Variants of an antibody Fv against a staphylococcal YozE family protein

The target is a YozE family protein from Staphylococcus, and the sequence shown may be only one domain of it. No binder described here has been made or tested; structures and binding effects alike are computed.

Target sequence: MRISFYDYMVDNYLEDDSKYSDLAEDMEMDLEIDEQETDVEKLREYFKSKIEKDYIMKVVEDCLEAYENDRWI

The modelled site is mostly helical and strongly acidic. Asp22, Glu25, Asp26 and Glu28 lie on its helices, and Glu15, Asp16, Asp17 and Asp30 on its loops. Among these charges is a nonpolar surface formed by Leu23, Met27, Phe47, Ile51, Ile56 and Val59, with Leu14 at the end nearer the acidic loop.

The binder is an antibody Fv, a heavy and a light variable domain. Its residues are always cited by chain, numbered sequentially along each; residues cited without a chain belong to the target. Each variant is compared with the running best, which at first is the starting design.

Starting design, VH then VL: VH: EVQLVESGGGLVQPGGSLRLSCAASGFTINKGLIHWVRQAPGKGLEWVASIRLKKGSTYYADSVKGRFTISADTSKNTAYLQMNSLRAEDTAVYYCARGRDSNFGLNPRSLAYWGQGTLVTVSS VL: DIQMTQSPSSLSASVGDRVTITCRASQDIDDKLAWYQQKPGKAPKLLIYSADTLQSGVPSRFSGSRSGTDFTLTISSLQPEDFATYYCQQSYSSSRILTFGQGTKVEIK

Structure prediction before any mutation:
Amino acid sequence: MRISFYDYMVDNYLEDDSKYSDLAEDMEMDLEIDEQETDVEKLREYFKSKIEKDYIMKVVEDCLEAYENDRWI
Amino acid sequence: EVQLVESGGGLVQPGGSLRLSCAASGFTINKGLIHWVRQAPGKGLEWVASIRLKKGSTYYADSVKGRFTISADTSKNTAYLQMNSLRAEDTAVYYCARGRDSNFGLNPRSLAYWGQGTLVTVSS
Amino acid sequence: DIQMTQSPSSLSASVGDRVTITCRASQDIDDKLAWYQQKPGKAPKLLIYSADTLQSGVPSRFSGSRSGTDFTLTISSLQPEDFATYYCQQSYSSSRILTFGQGTKVEIK
């Protein structure tokens, strides 16, 4: 069973003192994100529609890559 | 509409205890963080404590560690600050505050929502 | 702990003046800096987050900028309602603490 990206971030990064925890906190408070979504391409498109700064999108891409690599969870 | 309302302030003697409340409306105290920030008369803002509501993790300024406890009761939609072993230097207006609604700026601890504050006076 | 050094501690200016307040972090904090306005007897109000991004509802005469660890709040044309004390605040991700500058009191001549 594949964990959603939302649950993956909240479960793994919310307590991690890093820019990844900042992303997890933003996701936790986002009213529009699909908390059930597992499709990385749909997620990438969603974040691209919300994020203007390239360095923030890089943080998202790093997390999506980690999620993709951990798909057996 | 997001609103935070502090209560429980008052006059207390050194060494005494007091519990502050932060009642929330317009959102649920079940995720994100709630912060307490204080301001001594004529002085600047000082962060005191934070709670991460979903995980229950708590964080404290060195000046209050061991004396203050932040907590929350989701059923009452209220956060608390239990203050023990109070000292004269704890005299301040105490605000509760919450971060911005998300826009993915990676800046979740910029405090967009504040209560009106409640005054705590520690005096013999 | 990250120290935030704010200057000046106070200033006086006339309506229409350009006002600049600076805040220096003791270490790199990326863009994790916010600016607040506080009027007497009121709670602080968030003006700027992420060093340069204007909070919703804040007049465009307010702007923020960053050069390394030096951060600047600018009021391009001071208005009578801008009389207040201004605070910077860091929220750097490797720190669980929030640190405020000492404040800058802006007085209208």
């Amino acid at each position: 069973m594949r964990i959603s990206f939302y649950d993956y971030m909240v479960d793994n990064y919310l307590e991690d003192d890093s820019k990844y925890s900042d992303l997890a906190e933003d996701m936790e408070m986002d009213l529009e994100i699909d908390e059930q979504e597992t499709d990385v391409e749909k997620l990438r498109e969603y974040f691209k529609s919300k994020i203007e700064k390239d360095y923030i999108m890089k943080v998202v891409e790093d997390c999506l890559e980690a999620y993709e690599n951990d798909r057996w969870i | 509409e997001v609103q935070l309302v502090e209560s429980g302030g008052g006059l207390v003697q050194p060494g005494g205890s007091l519990r502050l409340s932060c009642a929330a409306s317009g959102f649920t105290i079940n995720k994100g963080l709630i912060h307490w920030v204080r301001q001594a008369p004529g002085k600047g803002l000082e962060w005191v404590a934070s709670i991460r509501l979903k995980k229950g993790s708590t964080y404290y300024a060195d000046s209050v560690k061991g004396r203050f406890t932040i907590s929350a009761d989701t059923s009452k939609n209220t956060a608390y600050l239990q203050m023990n072993s109070l000292r004269a230097e704890d005299t301040a207006v105490y605000y509760c505050a919450r971060g911005r609604d998300s826009n993915f700026g990676l800046n979740p601890r910029s405090l967009a929502y504040w209560g009106q504050g409640t005054l705590v006076t520690v005096s013999s | 702990d990250i120290q935030m050094t704010q200057s000046p501690s106070s200033l006086s200016a006339s309506v229409g003046d350009r006002v600049t307040i600076t805040c220096r972090a003791s270490q790199d904090i990326d863009d994790k800096l916010a600016w607040y306005q506080q009027k007497p007897g009121k709670a602080p109000k968030l003006l700027i987050y992420s060093a340069d991004t204007l909070q919703s509802g804040v007049p465009s005469r307010f702007s923020g900028s960053r050069s390394g660890t030096d951060f600047t709040l600018t009021i391009s044309s001071l208005q009578p309602e801008d009389f207040a004390t201004y605070y910077c605040q860091q929220s750097y991700s490797s720190s669980r603490i929030l640190t405020f500058g000492q404040g800058t009191k802006v007085e209208i001549k």

1. Per the model, the combination of heavy p.Gly32Ile, heavy p.Lys55His and light p.Asp52Gln probably impairs recognition of the target, so the starting design remains the running best. In CDR-H1, the backbone of heavy Gly32 hydrogen-bonds to Glu28; Ile32 rests on Met29 instead, and neighbouring heavy Lys31 also lets go of Glu28. In CDR-H2, heavy Lys55 lies against Leu14 and Glu15, whereas His55 shifts to Val10. Light position 52 matters little in either form. A plausible reason is that the bulkier side chain at heavy 32 disturbs the loop's hold on Glu28.

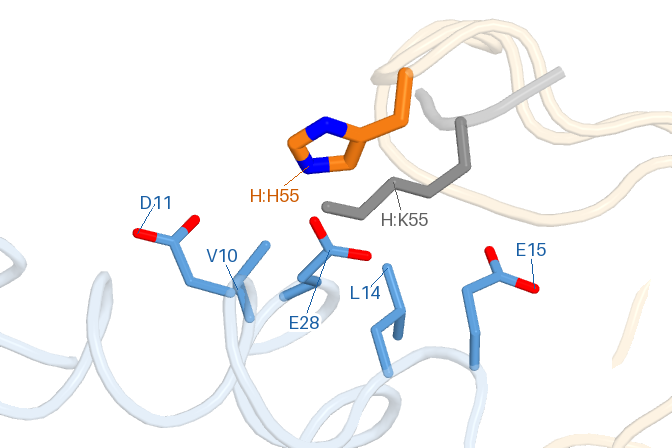
Close-up of heavy p.Lys55His, with the old side chain in gray, the new one in orange and the target's Val10, Asp11, Leu14, Glu15 and Glu28 in blue. Throughout, dashed lines are the polar contacts of just the one model drawn; the description keeps to bonds found in a majority of the models.

2. Next to the running best, the variant with heavy p.Ser57Trp and heavy p.Arg109Tyr is predicted to bind the target worse, and it is set aside. Heavy Ser57, in CDR-H2, hydrogen-bonds to Glu15; Trp57 only packs against Leu14 and Glu15. Heavy Arg109, in CDR-H3, forms salt bridges with Asp22 and Glu25, while Tyr109 keeps a hydrogen bond to Glu25 alone. The likely cost is the positive charge at heavy 109, since tyrosine is neutral and faces two acids there.

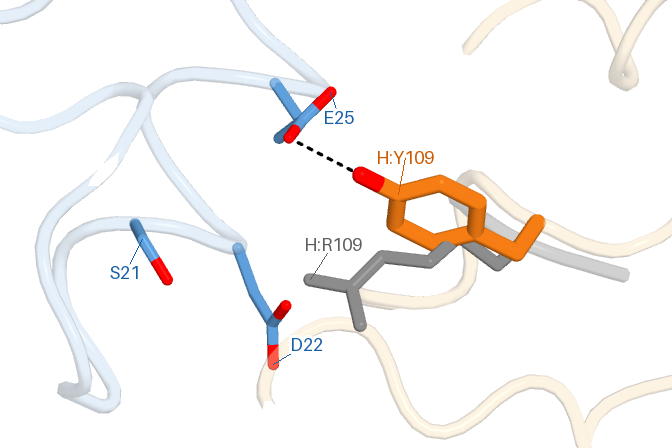
Close-up of heavy p.Arg109Tyr beside the target's Ser21, Asp22 and Glu25.

3. Per the model, heavy p.Gly32Pro together with heavy p.Ser102Arg probably lowers affinity for the target, and the running best stands. Pro32 loses the backbone hydrogen bond to Glu28 and leans on Met29. Heavy Ser102, in CDR-H3, hydrogen-bonds to the backbone of Asp26; Arg102 gives this up for a salt bridge with Asp30. Heavy Lys31 also trades Glu28 for a salt bridge with Glu35. The new charge pairs apparently do not repay the lost hydrogen bonds, though the two mutations cannot be judged separately.

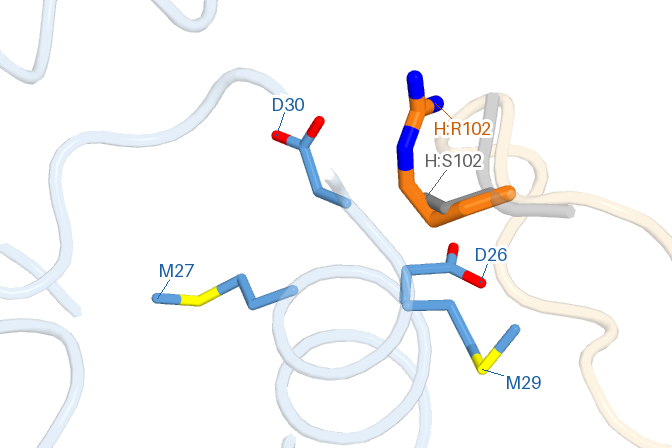
Close-up of heavy p.Ser102Arg beside the target's Asp26, Met27, Met29 and Asp30.

4. The pair heavy p.Leu33Ser and light p.Ser94Gly is expected to improve binding, and it becomes the running best. Heavy Leu33, in CDR-H1, hardly meets Glu25, whereas Ser33 hydrogen-bonds to it through both side chain and backbone. Light residue 94, in CDR-L3, sits at the margin near Asp17 before and after. Elsewhere there are losses: heavy Arg109 releases Glu25, light Lys32 releases Asp22, and light Arg96 drops a hydrogen bond to the backbone of Glu15. With gains and losses mixed, the contacts do not clearly explain the improvement.

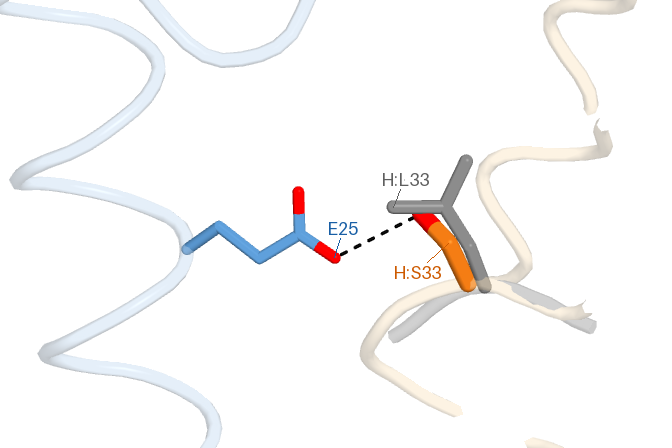
Close-up of heavy p.Leu33Ser beside the target's Glu25.

5. Per the model, the combination of heavy p.Ser102Ile, light p.Asp31Tyr and light p.Ser93Thr probably impairs recognition of the target, and it is not carried forward. Ile102 still packs against Asp26, Met29 and Asp30 but loses the hydrogen bonds serine makes to the backbones of Asp26 and Met29. Light Asp31, in CDR-L1, pairs with Lys53 and Tyr55; Tyr31 merely stacks against Tyr55. Light Thr93 keeps its hydrogen bond to Asp22 but loses one to the backbone of Ser18. One likely factor is that isoleucine's side chain cannot hydrogen-bond.

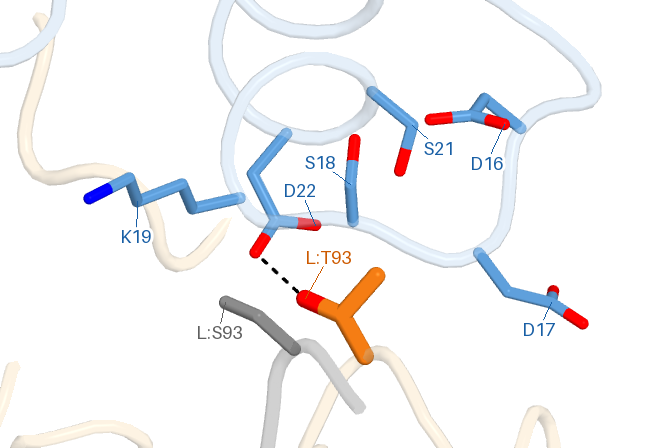
Close-up of light p.Ser93Thr beside the target's Asp16, Asp17, Ser18, Lys19, Ser21 and Asp22.

6. Next to the running best, the variant with heavy p.Gly32Ala, heavy p.Ser33Asp and heavy p.Arg109Asn is predicted to bind the target far worse, and it is dropped. The model does not settle on a reliable placement, so new contacts cannot be described. At stake are the backbone hydrogen bond of heavy Gly32 to Glu28, those of heavy Ser33 to Glu25, and the salt bridge of heavy Arg109 with Asp22. Charge probably counts here: Asp33 brings a negative group towards Glu25, and Asn109 removes a positive one.

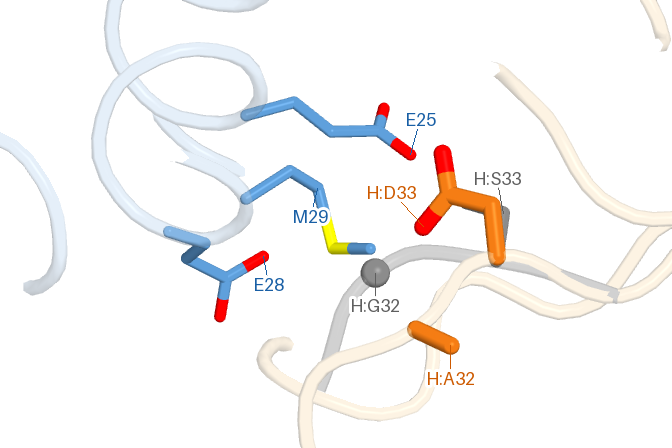
Heavy p.Gly32Ala and p.Ser33Asp, with the variant laid onto the earlier design's pose, beside the target's Glu25, Glu28 and Met29.

7. Per the model, heavy p.Lys31Tyr with light p.Arg96Tyr probably lowers affinity for the target, and the running best is unchanged. Heavy Lys31 hydrogen-bonds to the backbone of Glu28; Tyr31 moves to Met29 and Leu31. Light Arg96, in CDR-L3, forms a salt bridge with Asp17 and hydrogen bonds to Ser21 and the backbone of Asp16; Tyr96 keeps one hydrogen bond, to the backbone of Leu14, and packs on Glu15. Salt bridges from heavy Arg109 to Glu25 and light Lys32 to Asp22 return, but probably do not offset two positive charges lost from an acidic site.

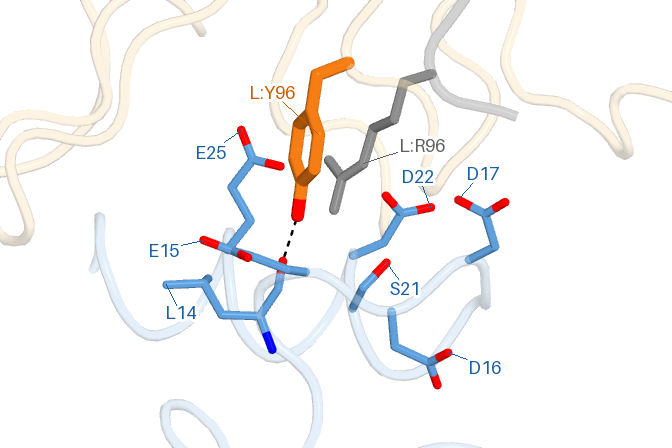
Close-up of light p.Arg96Tyr beside the target's Leu14, Glu15, Asp16, Asp17, Ser21, Asp22 and Glu25.

8. The combination of heavy p.Ser33Gly, heavy p.Asn107Trp and light p.Ser93Gly is expected to weaken binding greatly, and it is rejected. Again the binder cannot be placed with confidence. Before the change, heavy Ser33 hydrogen-bonds to Glu25, heavy Asn107 in CDR-H3 only skirts Asp26, and light Ser93 hydrogen-bonds to Asp22 and the backbone of Ser18. A possible contribution is that glycine has no side chain with which to reach Asp22 from light 93; the effect of Trp107 remains unresolved.

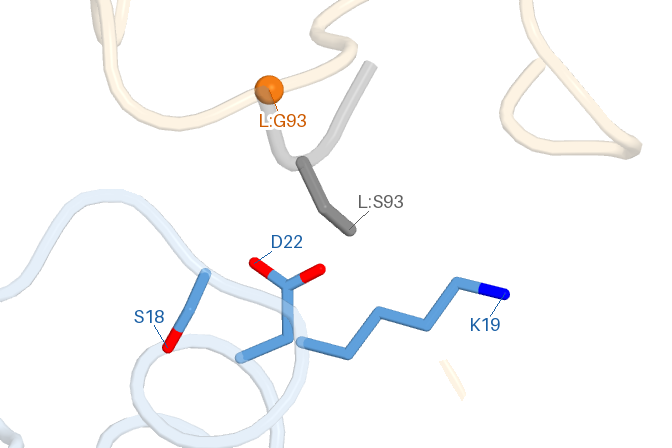
Close-up of light p.Ser93Gly beside the target's Ser18, Lys19 and Asp22.

9. Per the model, heavy p.Phe104Leu and heavy p.Leu106Arg together probably impair recognition of the target severely, and neither is retained. Both positions lie in CDR-H3. Leu104 keeps much of phenylalanine's packing, including Phe47, Lys50 and Ile51, but loses Leu23. Heavy Leu106 covers Leu23, Ile56 and Val59 and hydrogen-bonds through its backbone to Asp26; Arg106 abandons all of this for a salt bridge with Glu52. A charged side chain probably suits that nonpolar patch poorly.

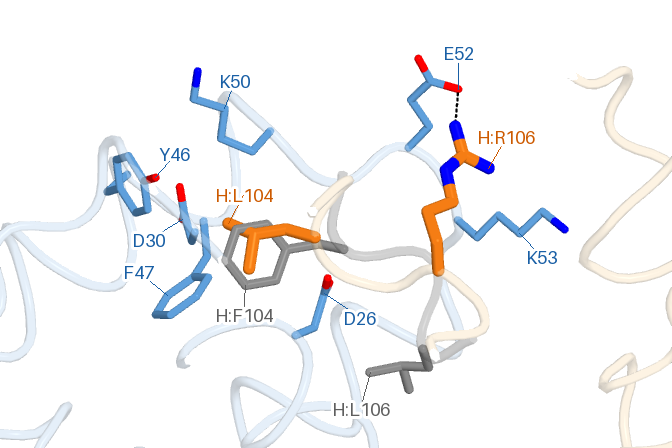
Close-up of heavy p.Phe104Leu and p.Leu106Arg beside the target's Asp26, Asp30, Tyr46, Phe47, Lys50, Glu52 and Lys53.

10. Next to the running best, the variant with heavy p.Ser102Val and heavy p.Pro108Lys is predicted to bind the target far worse, and it goes no further. Val102 keeps only marginal contact with Asp26. Heavy Pro108, also in CDR-H3, packs on Asp22 and Glu25; Lys108 gains a salt bridge with Asp26 but leaves Asp22. Heavy Lys31 and Gly32 lose their hydrogen bonds to Glu28 as well. Valine, like isoleucine, cannot replace the hydrogen bond of the serine side chain, which probably accounts for part of the loss.

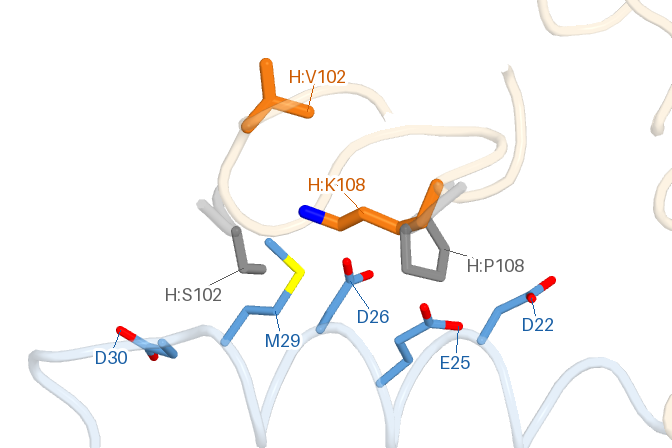
Close-up of heavy p.Pro108Lys and p.Ser102Val beside the target's Asp22, Glu25, Asp26, Met29 and Asp30.

11. Per the model, heavy p.Leu106Val with heavy p.Asn107Arg probably lowers affinity for the target by a wide margin, and the running best holds. No dependable pose emerges, so the fate of individual contacts is unknown. The leucine being replaced covers Leu23, Ile56 and Val59, whereas heavy Asn107 has little contact to lose. Valine is nonpolar but smaller, and may fill this patch less well; a contribution from Arg107 cannot be excluded.

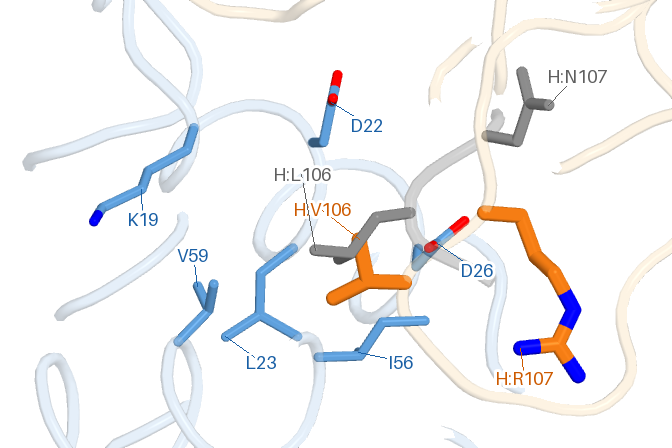
Close-up of heavy p.Leu106Val and p.Asn107Arg beside the target's Lys19, Asp22, Leu23, Asp26, Ile56 and Val59.

12. The pair heavy p.Arg52Tyr and heavy p.Tyr59Asp is expected to leave binding about as it is, and the running best is kept. In CDR-H2, heavy Arg52 packs on Leu14 and forms a salt bridge with Glu25; Tyr52 only packs on Glu25. Heavy Tyr59 lies at the edge near Glu15 and Asp17, and Asp59 makes no steady contact. Heavy Arg109 regains its salt bridge with Glu25, which may compensate for the one lost at heavy 52.

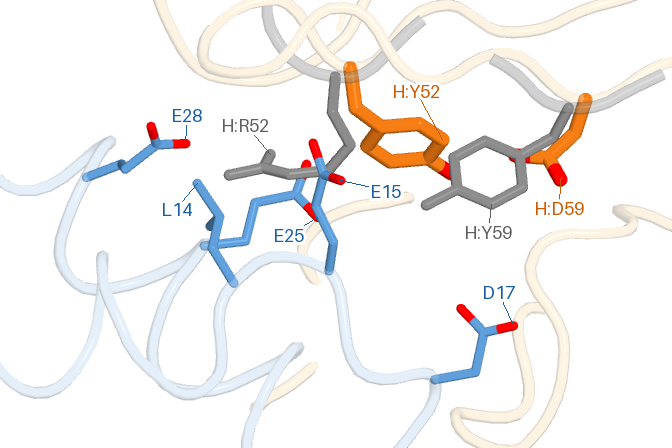
Close-up of heavy p.Arg52Tyr and p.Tyr59Asp beside the target's Leu14, Glu15, Asp17, Glu25 and Glu28.

13. Per the model, heavy p.Arg52Leu and heavy p.Gly105Asn together probably enhance recognition of the target, and the variant becomes the running best. Leu52 gives up the salt bridge with Glu25 and packs on Leu14 and Glu15. In CDR-H3, heavy Gly105 is only loosely in contact, while Asn105 hydrogen-bonds to Asp26 through its backbone. Heavy Arg109 again pairs with Glu25, and light Lys32 with Asp22. The nonpolar match between Leu52 and Leu14 may help, but the two mutations are not tested apart.

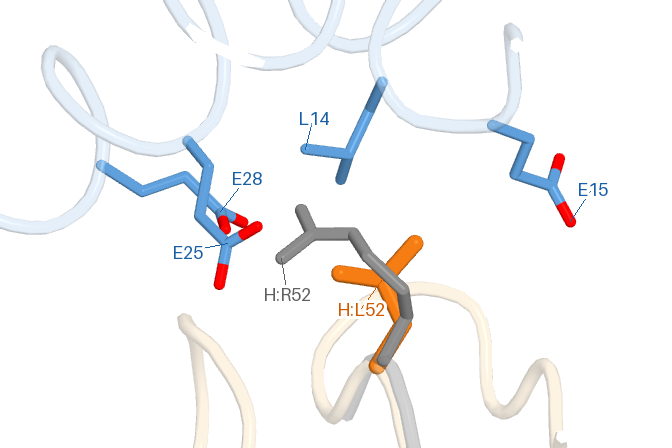
Close-up of heavy p.Arg52Leu beside the target's Leu14, Glu15, Glu25 and Glu28.

14. Next to the running best, the variant with heavy p.Ser33Leu, heavy p.Lys54Arg and light p.Ser93His is predicted to bind the target better, and it becomes the running best. Leu33, the original residue, packs on Glu25 where serine hydrogen-bonds. In CDR-H2, heavy Lys54 has only slight contact; Arg54 forms a salt bridge with Glu28, hydrogen-bonds to Tyr6 and packs on Val10 and Leu14. Light His93 keeps the hydrogen bond to Asp22 and spreads over Asp17, Ser18 and Lys19. The charge pair at heavy 54 is a plausible source of the gain, though not an isolated one.

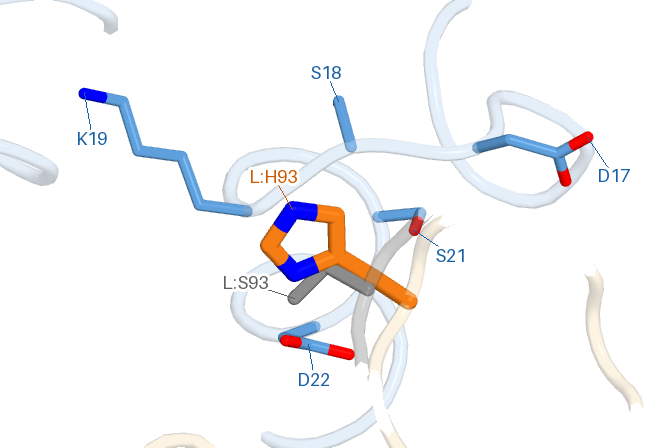
Close-up of light p.Ser93His beside the target's Asp17, Ser18, Lys19, Ser21 and Asp22.

15. Per the model, heavy p.Leu52Phe with heavy p.Phe104Leu probably lowers affinity for the target, and the running best stays in place. Phe52 holds Leu14 and Glu15 and adds Glu25. Leu104 still meets Asp26, Phe47, Lys50 and Ile51 but loses Leu23, Met27 and Asp30. Heavy Lys55 also comes away from Leu14 and Glu15, and heavy Arg109 from Asp22. Leucine is smaller than phenylalanine and probably covers too little of the nonpolar surface.

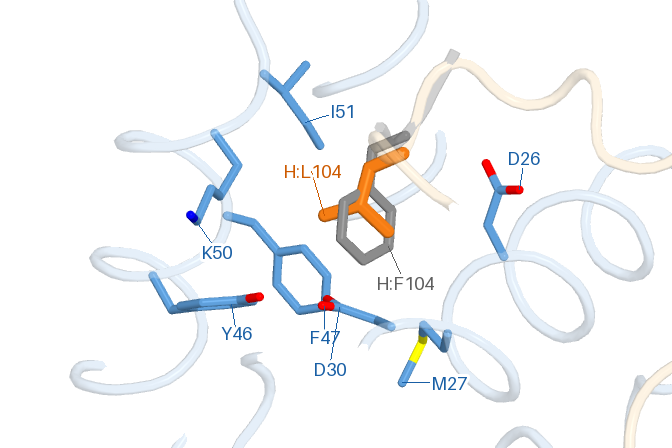
Close-up of heavy p.Phe104Leu beside the target's Asp26, Met27, Asp30, Tyr46, Phe47, Lys50 and Ile51.

16. The pair heavy p.Leu106Asp and heavy p.Asn107Trp is expected to weaken binding greatly, and it is discarded. Asp106 loses the packing on Leu23, Ile56 and Val59 and the backbone hydrogen bond to Asp26. Trp107 gains packing on Asp22, and heavy Asn105 exchanges its bond to Asp26 for others to the backbones of Lys50 and Glu52. A negatively charged residue probably fits badly between a nonpolar patch and the acids beside it.

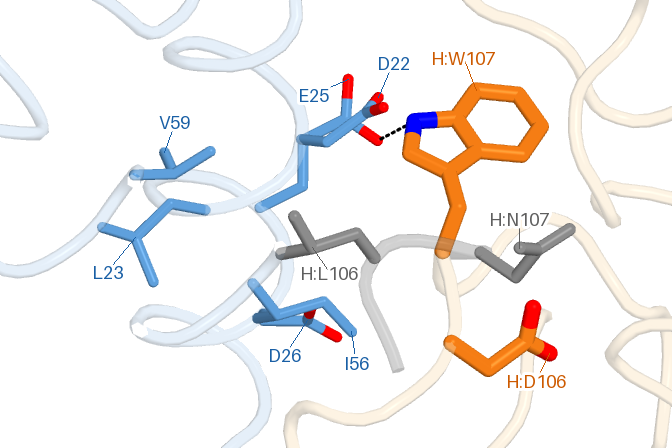
Close-up of heavy p.Leu106Asp and p.Asn107Trp beside the target's Asp22, Leu23, Glu25, Asp26, Ile56 and Val59.

17. Per the model, the combination of heavy p.Ser57Leu, light p.Asp31Gly and light p.Arg96Thr probably impairs recognition of the target severely, and it is not adopted. Leu57 packs on Glu15 but loses serine's hydrogen bond. Gly31 no longer reaches Tyr55. Light Arg96 forms salt bridges with Asp17 and Glu25 and hydrogen-bonds to the backbones of Leu14 and Asp16; Thr96 touches nothing steadily. Loss of the positive charge at light 96 is a likely contributor.

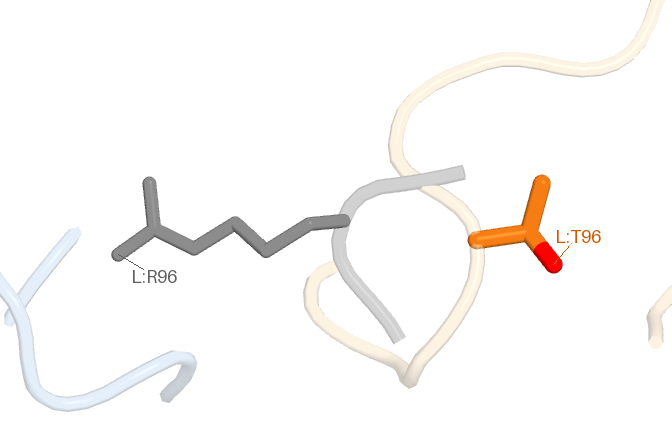
Close-up of light p.Arg96Thr, with the old binder laid onto the new pose; no target residue is close enough to be drawn.

The overall best is therefore the variant of paragraph 14, predicted to bind far better than the starting design. It differs from that design by heavy Leu52, Arg54 and Asn105 and by light His93 and Gly94.

Final design, VH then VL: VH: EVQLVESGGGLVQPGGSLRLSCAASGFTINKGLIHWVRQAPGKGLEWVASILLRKGSTYYADSVKGRFTISADTSKNTAYLQMNSLRAEDTAVYYCARGRDSNFNLNPRSLAYWGQGTLVTVSS VL: DIQMTQSPSSLSASVGDRVTITCRASQDIDDKLAWYQQKPGKAPKLLIYSADTLQSGVPSRFSGSRSGTDFTLTISSLQPEDFATYYCQQSYHGSRILTFGQGTKVEIK

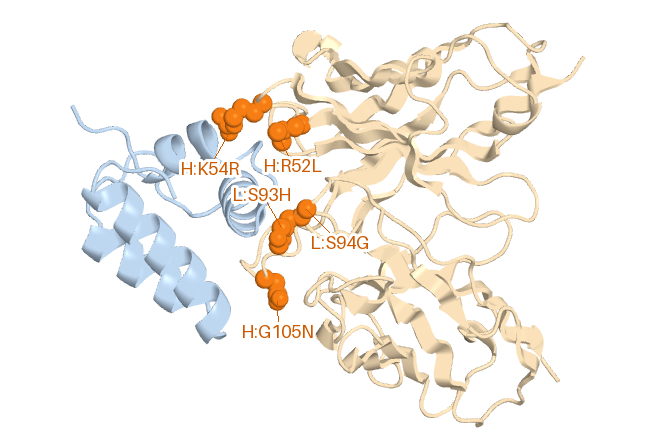
The whole final complex, with the target in pale blue, the binder in pale orange and the side chains that differ from the start as orange spheres.

What the target wants from a binder, as far as the predictions show, is a nonpolar centre framed by positive charge. The centre belongs to CDR-H3. Heavy 104 favours a large aromatic side chain over Phe47 and Ile51, and both variants with leucine there fare worse. Heavy 106 favours leucine against Leu23, Ile56 and Val59; arginine, valine and aspartate all accompany large predicted losses.

Around this centre, the predictions favour basic residues facing the acids: heavy Arg109 towards Asp22 and Glu25, light Arg96 towards Asp17 and Glu25, heavy Arg54 towards Glu28, and heavy Lys31 on the backbone of Glu28. Neutral replacements at heavy 31, heavy 109 and light 96 appear only in weaker variants.

Small residues also have their place. Heavy Ser102 is favoured for its hydrogen bond to the backbone of Asp26, over arginine, isoleucine or valine, and heavy Gly32 over isoleucine, proline or alanine. Light 93 seems to favour a side chain that reaches Asp22, with histidine in the best design, although threonine keeps that bond in a weaker variant. Heavy 52 is more permissive: leucine appears in the best design, and tyrosine in a variant with no predicted change. At heavy 33, serine and leucine both occur in improved variants, aspartate and glycine only in much weaker ones.

The predictions thus advise against placing acidic residues near the target's own acids, charge on its nonpolar patch, or bulk at heavy 32. Most of these mutations are modelled in company, so each preference is an inference about a position, not an isolated effect.